The surface this binder covers runs from a helical patch rich in leucine and tryptophan, across strands bearing aromatic and charged side chains, to loops carrying aspartates. It belongs to a GNAT family N-acetyltransferase from Devosia sp., and the binder is a 63-residue minibinder with three helices.

Target sequence: MLRLKPLDASDLPIVEPWFDDTETQRWLGGREWPALGFSLQGPDRQLYLALDETTPVGLLDCETYPDNNASFAVLTAPEMRNRGIGRAILSAFMAEPAYSHISRFFAGIERGNVASAALMLSCSFVEGEEDEDGFIDFEYRRS

Starting binder sequence: MSDESNRRPAFRLMTLVMRAGPEFDREGATKEEISELLDERFGLNEEERRIAEIFLDIYFASR

Structure prediction before any mutation:
Amino acid sequence: MLRLKPLDASDLPIVEPWFDDTETQRWLGGREWPALGFSLQGPDRQLYLALDETTPVGLLDCETYPDNNASFAVLTAPEMRNRGIGRAILSAFMAEPAYSHISRFFAGIERGNVASAALMLSCSFVEGEEDEDGFIDFEYRRS
Amino acid sequence: MSDESNRRPAFRLMTLVMRAGPEFDREGATKEEISELLDERFGLNEEERRIAEIFLDIYFASR
């Protein structure tokens, strides 16, 4: 079962090499991405390291809002893609007791990011409309 | 309602600035010029400018 741990400074050298991957750079960014996410952690933002037992398998960045919405981005470690890990990370996040009050989860998926769009659809997220920056919000609502 | 009620999620802003910032650096812009260029390109609000500045600090410290 996957566990989400708030990222700490000692995790940065472990996850930064994932951002040398071309696909990761295309849709997210370079090694600055986890460092920035770490720096922005606070009451309404967390960057999580996803662990399968002791093995790092991905990251989840989230932001919560006063209206009980949460935005997120999920990354599977490049060497572990296409193994259902992204779905497992997202399921673990949405099941966290800390987010039991969240009624709407959403992610902005950039046009052309077929793998991420497929992941969202596989998790029963609903595709929204494309915005002017080329992002499509996928959302999941619950009571 | 303020302009802040319509801001992008931080992740979306991070994606935009992490692409544009290094492009401006490669074109020879200084850190201060990049900050202005990002603001002009994306119409950054106050919080978004703070996030962009943190990114630029990280980027220039590591390059």

Every structure and every shift in binding here comes from computation, not from experiment. Each candidate is made from, and compared with, the current lead, which at first is the starting binder. Target residues are labelled as such; all others belong to the binder.

Do Arg8Tyr, Pro9His and Arg19Glu together reduce how well the binder holds onto the target?

Prediction: Yes, the hold is greatly reduced. In the current lead, loop residue Pro9 rests on target Ser71 and Phe106, while Arg19 in helix 1 forms a salt bridge with target Glu110. Glutamate there would plausibly be repelled, but this candidate cannot be placed reliably on the target, so its contacts are unknown.

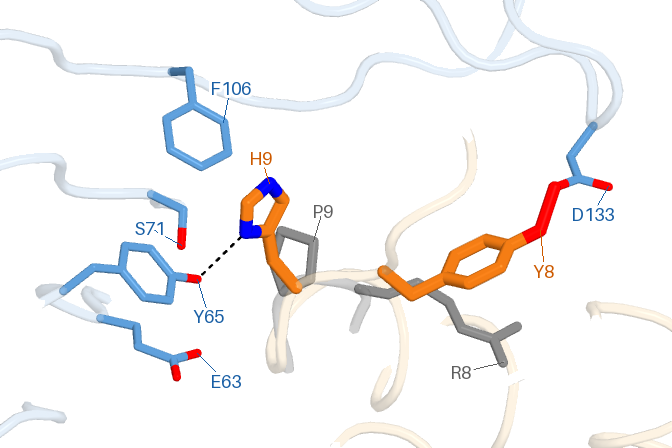
Pro9His and Arg8Tyr near target Ser71, Phe106 and Asp133, with old side chains gray, new ones orange and target residues blue. Dashes in these pictures mark polar contacts in a single prediction; the text goes by what most predictions agree on, which may be fewer bonds.

Should we prioritize Ala10Ile with Ser62Met when choosing binders to make?

Prediction: Yes, binding rises, and this becomes the current lead. Ile10 in helix 1 keeps alanine's contact with target Arg45 and its backbone hydrogen bond to target Glu63, and now packs against that glutamate too. In helix 3, serine only grazes target Glu32, whereas methionine lies against target Arg31 and Glu32. Either larger side chain may help by covering the carbon stems of these charged residues.

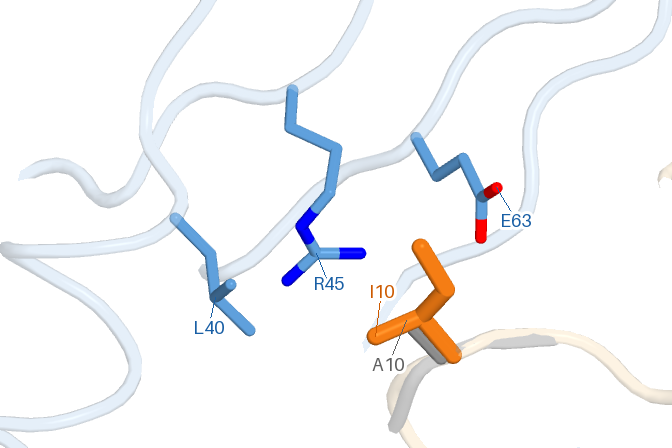
Ala10Ile beside target Leu40, Arg45 and Glu63.

Does Arg19Lys with Tyr59Leu make the binder stick better?

Prediction: No, it makes binding much worse. Lysine keeps the salt bridge to target Glu110 but loses arginine's hydrogen bond to the backbone of target Arg26. Position 59 still touches target Glu32, yet its helix 3 neighbours Ile51, Ile54 and Phe55 lose packing. That wider loosening may matter, though neither mutation can be blamed alone.

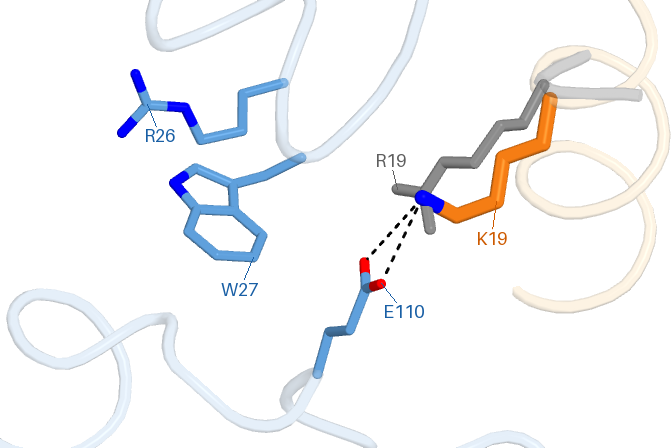
Arg19Lys with target Arg26, Trp27 and Glu110.

Do Arg19Ser and Tyr59Phe disrupt association with the target?

Prediction: Yes, severely. Phe59 preserves the contact with target Glu32, but Ser19 finds no lasting partner, and Phe11 and Met18 come away from target Trp33. Short, uncharged serine probably cannot replace arginine's reach to target Glu110 and Arg26.

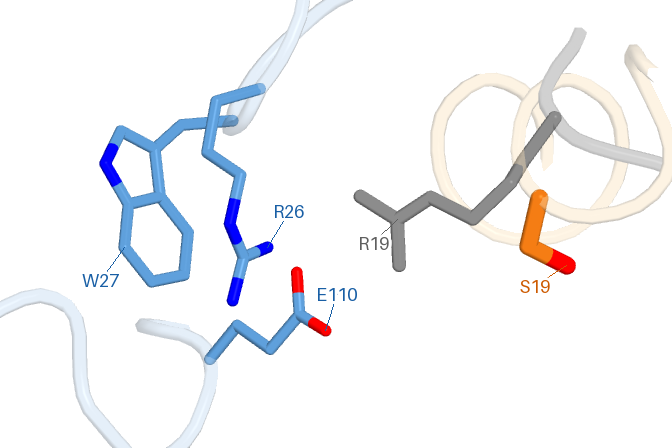
Arg19Ser with target Arg26, Trp27 and Glu110.

Does Met18Ser with Ile54Leu improve binding, or is it a liability?

Prediction: It improves binding, and both mutations are carried forward. In helix 1, Ser18 only brushes target Gly29, Glu32 and Trp33, where methionine packs closely. In helix 3, Leu54 keeps target Leu36 and adds target Leu40, while Met14 gains target Gly37 and Leu40. The pair may let the binder settle more snugly on this hydrophobic patch, although Phe11 gives up some packing.

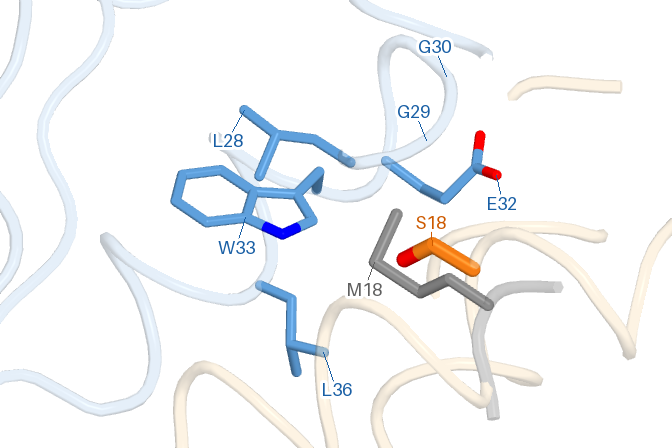
Met18Ser among target Gly29, Gly30, Glu32 and Trp33.

Is binding diminished in the candidate carrying Ile10Val and Met14Ile?

Prediction: Yes, it is diminished. Val10 retains isoleucine's partners. Ile14, in helix 1, still meets target Trp33, Leu36 and Leu40 but loses target Gly37, and Ile51 slips off target Leu36. Flexible, unbranched methionine may fit here better than a side chain branching near the backbone, though the smaller valine could also contribute.

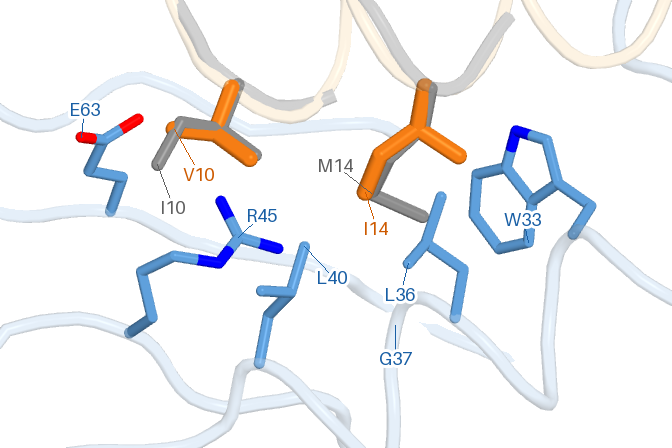
Met14Ile and Ile10Val with target Trp33, Leu36, Gly37, Leu40, Arg45 and Glu63.

Do Met14Trp and Leu16Arg loosen the binder's hold?

Prediction: Yes, by a wide margin. Arg16 turns leucine's packing on target Asp133 into a salt bridge, and Trp14 hydrogen bonds to the backbone of target Leu28. However, position 14 leaves target Gly37 and Leu40, and Thr15 loses target Leu28 and Trp33. The bulky ring seems to upset a fit that new polar bonds cannot restore.

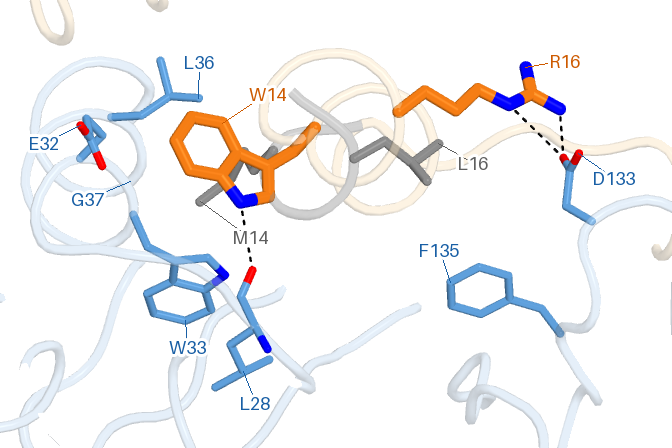
Met14Trp and Leu16Arg near target Leu28, Trp33, Leu36 and Asp133.

Does Arg12Gln with Pro22Ala deserve priority?

Prediction: Not particularly; binding is about the same, and the current lead stays. Gln12 in helix 1 gives up salt bridges to target Asp131 and Asp137 but remains against target Phe135. Ala22 loses only a faint touch on target Glu32. Those salt bridges may be worth little, or new hydrogen bonds from Thr15 and Ser18 may compensate.

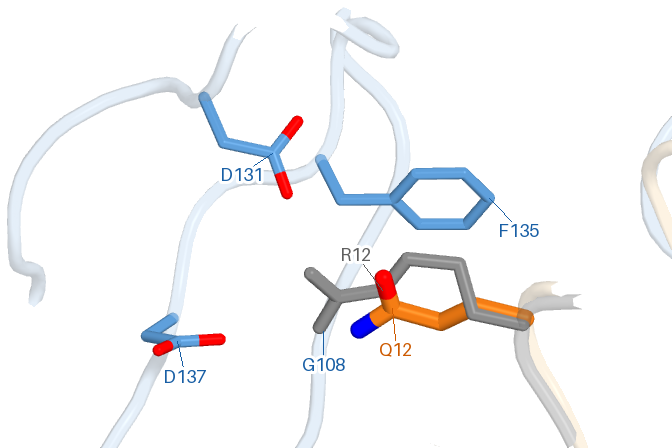
Arg12Gln beside target Asp131, Phe135 and Asp137.

In your view, would Arg12Ala, Pro22Ala and Ile58Val make the binder stick better?

Prediction: No, binding gets worse. Ala12, like glutamine, keeps target Phe135 without the salt bridges. In helix 3, Val58 retains target Glu32 but falls short of target Ala35 and Leu36. Since the previous candidate tolerates similar losses at 12 and 22, the missing hydrophobic packing at 58 is the likelier cause.

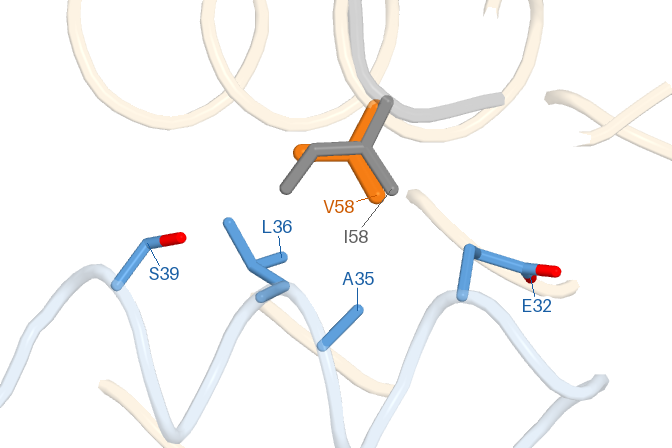
Ile58Val facing target Glu32, Ala35 and Leu36.

Is association disrupted by Ile58Met with Tyr59Arg?

Prediction: Yes, badly. Met58 stays on target Ala35 and Leu36 but leaves target Glu32, which Arg59 now engages in a salt bridge where tyrosine scarcely reaches. An exposed charge pair may be a poor exchange for isoleucine's fit, but the contacts do not explain so large a drop.

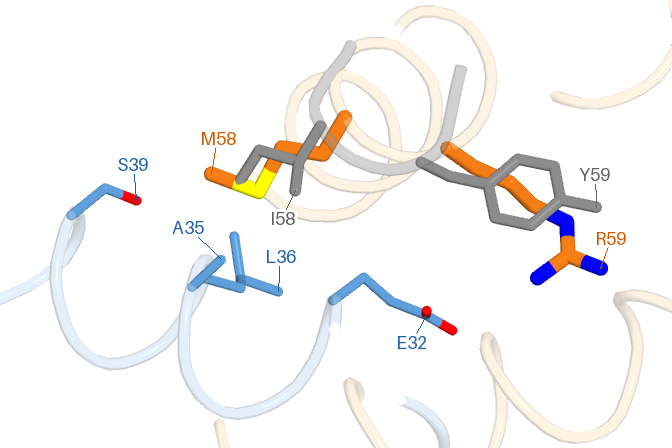
Ile58Met and Tyr59Arg facing target Glu32, Ala35 and Leu36.

Are Phe11Ile, Arg19Asp and Ile51Gln an improvement or a liability?

Prediction: They are a serious liability. Ile11 in helix 1 loses target Ala73 while finding other neighbours. Asp19 loses all of arginine's contacts, including target Glu110, and Gln51 lets go of target Leu36 and Leu40. Reversing a complementary charge and making a hydrophobic contact polar could each be costly.

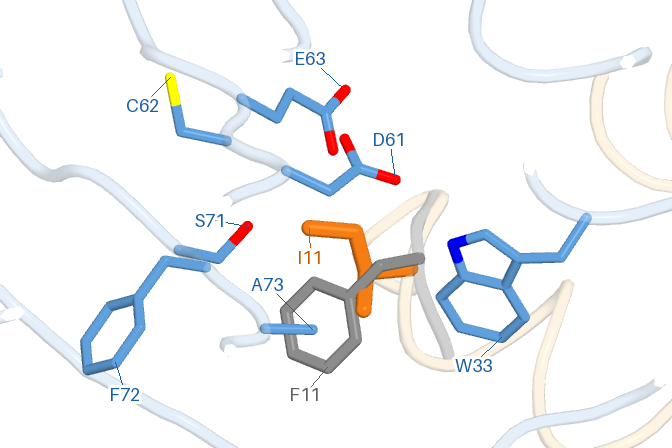
Phe11Ile among target Trp33, Asp61, Cys62, Phe72 and Ala73.

Does binding diminish with Arg7Thr, Thr15Ser and Leu16Ile?

Prediction: Yes, it does. Loop position 7 has no stable partner either way. Ser15 keeps threonine's packing on target Leu28 and hydrogen bond to target Trp33, and Ile16 adds target Phe135. These contacts offer no clear cause, although elsewhere Arg19 loses a hydrogen bond to the backbone of target Trp27 and Ile51 leaves target Leu36.

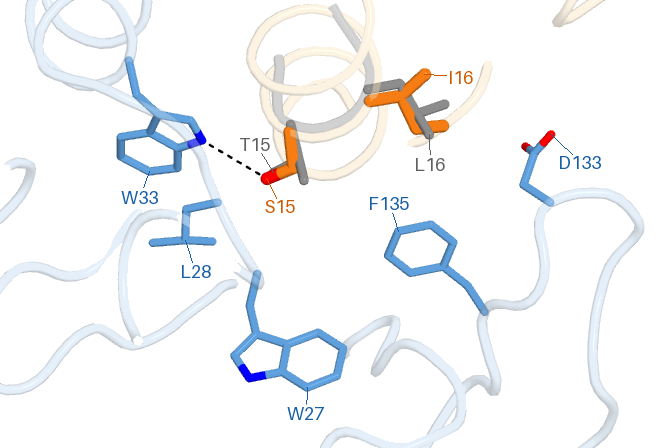
Thr15Ser and Leu16Ile near target Leu28, Trp33, Asp133 and Phe135.

Would Phe11Ser, Arg12Gln and Phe55Tyr weaken the hold on the target?

Prediction: No, the hold becomes firmer, and this candidate becomes the current lead. Ser11 merely skims target Phe72 and Ala73, where phenylalanine packs. Gln12 again sheds the salt bridges, and position 55 stays against target Glu32. Meanwhile Met14 gains target Asp61, Ser18 target Trp33, and Tyr59 target Glu32. Removing the ring at 11 may let other residues seat more closely, but no mutation is isolated here.

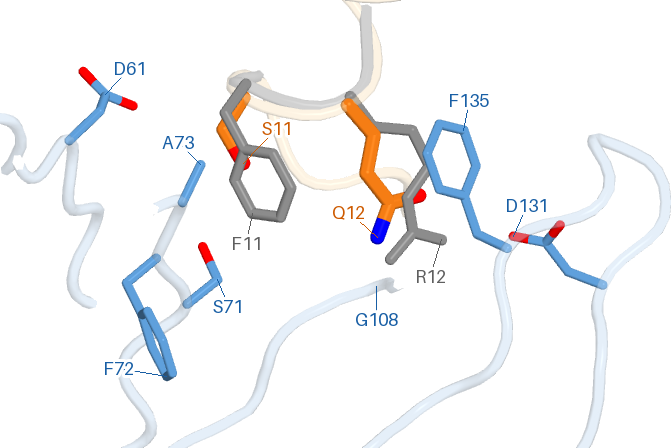
Phe11Ser and Arg12Gln with target Asp61, Phe72, Ala73, Asp131 and Phe135.

Should Met1Val with Arg19Lys move up our list?

Prediction: There is no particular reason; binding is essentially unchanged, and neither is kept. Position 1 has no lasting contact before or after. Lys19 preserves the salt bridge to target Glu110, the packing on target Leu28 and, this time, the hydrogen bond to target Arg26. Lysine can apparently serve here, so its earlier showing may reflect the accompanying mutation or the different lead.

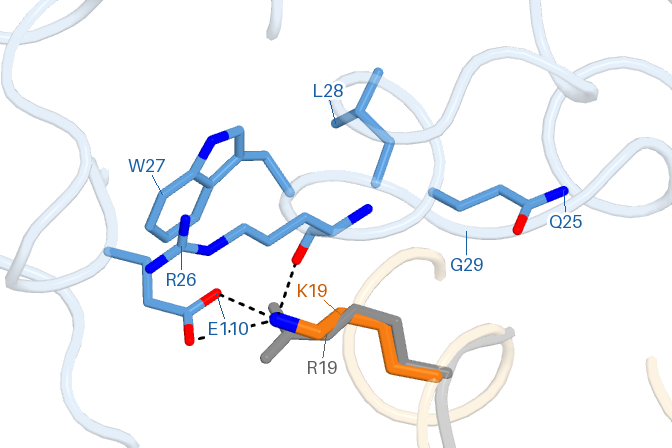
Arg19Lys beside target Arg26, Leu28 and Glu110.

Does the binder stick better with Val17Met and Phe42His?

Prediction: No, binding stays roughly where it is, and the current lead stands. Before and after, position 17 in helix 1 only grazes target Leu36, as position 42 in helix 2 does target Asp133. Both seem too peripheral to matter much.

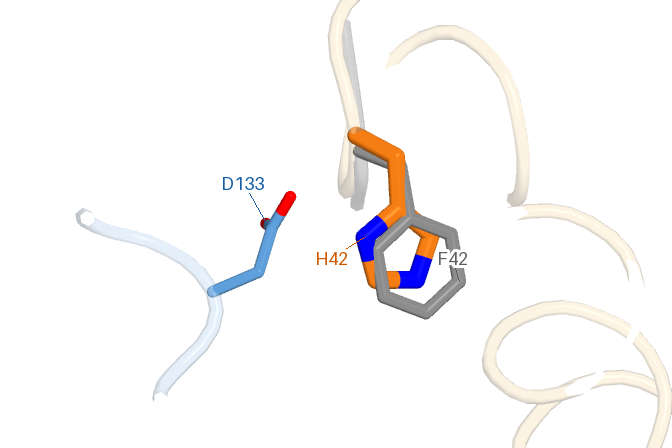
Phe42His near target Asp133.

Do Pro22Asn, Glu47Ala and Tyr59Leu interfere with association?

Prediction: No, association is about the same, and none is adopted. Asn22 gains a hydrogen bond to target Glu32 as Leu59 draws back from it, and position 47 in helix 3 remains unengaged. New hydrogen bonds from Ser11 and Ser18 may simply balance lost packing.

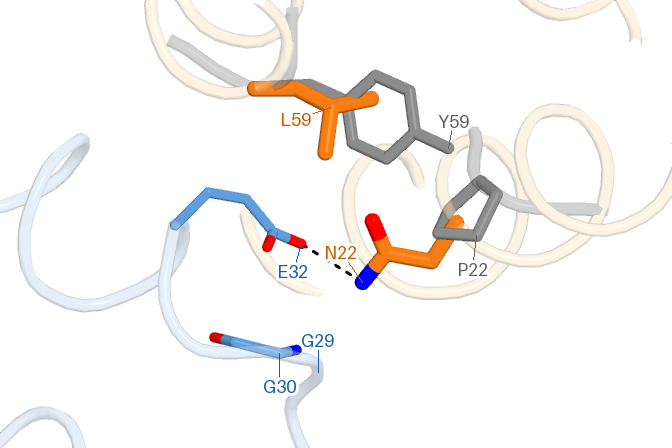
Pro22Asn and Tyr59Leu around target Gly29, Gly30 and Glu32.

Does Ile10Ser with Ser11Pro help binding, or is it a liability?

Prediction: It is a liability. Ser10 adds hydrogen bonds to target Arg45 and Glu63 but no longer packs against the latter, while Pro11 settles on target Asp61 and Phe72. Polar bonds compete with water and may not repay the loss of isoleucine's bulk; proline may also constrain the start of helix 1.

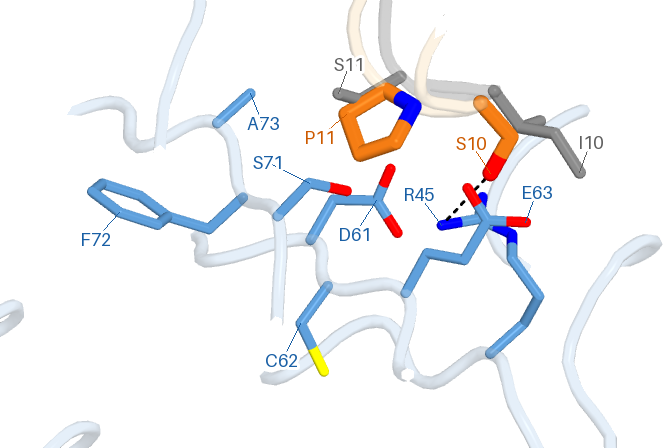
Ser11Pro and Ile10Ser with target Arg45, Asp61, Glu63 and Phe72.

Is binding diminished by Val17Thr, Tyr55His and Met62Trp?

Prediction: Yes, sharply. Thr17 loses a slight touch on target Leu36, which His55 now reaches. Trp62 keeps target Arg31 but trades target Glu32 for target Glu16. Met14 and Ser18 also lose packing, suggesting that the combination unsettles helix 1.

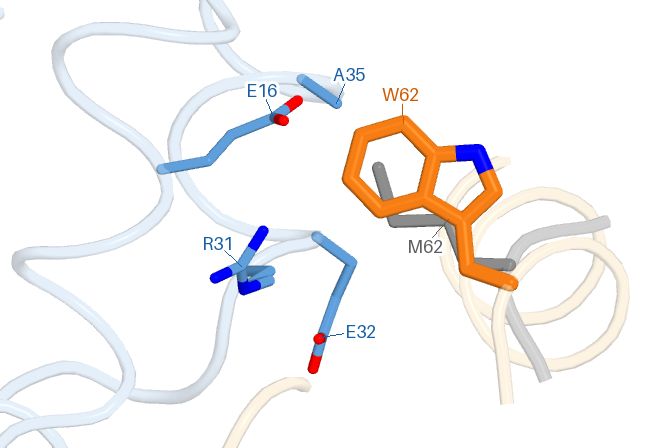
Met62Trp near target Glu16, Arg31 and Glu32.

The best design overall carries Ala10Ile, Phe11Ser, Arg12Gln, Met18Ser, Ile54Leu, Phe55Tyr and Ser62Met. It is predicted to bind far better than the starting binder, with a confidently modelled interface.

Final binder sequence: MSDESNRRPISQLMTLVSRAGPEFDREGATKEEISELLDERFGLNEEERRIAELYLDIYFAMR

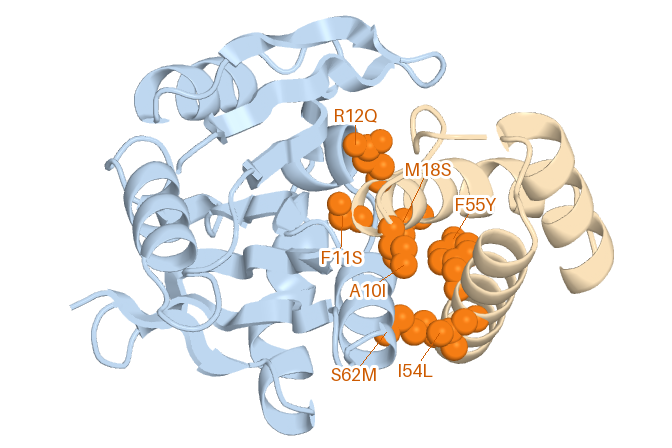
The whole final complex, with the target pale blue, the binder pale orange and side chains that differ from the start as orange spheres.

What, then, does this target want? The predictions favor hydrophobic side chains of moderate size over target Trp33, Leu36 and Leu40: Met14 from helix 1, with Ile51, Leu54 and Ile58 from helix 3. They also favor packing against charged residues, with Ile10 on target Arg45 and Glu63, and Tyr55 and Met62 around target Glu32. Position 19 is best kept long and positive to reach target Glu110, with arginine the safer choice and lysine tolerated in one setting. Thr15 supplies a hydrogen bond to target Trp33, small serines suit 11 and 18 in the combinations tried, and position 12 can rest on target Phe135 without a charge.

The predictions disfavor candidates with short or acidic residues at 19, isoleucine or tryptophan at 14, smaller residues at 10, replacements for Ile58, glutamine at 51 or tryptophan at 62. Because these mutations come in groups, each warning is an inference. Across the candidates, an added salt bridge or hydrogen bond is no assurance of better predicted binding, especially when it comes at the expense of packing.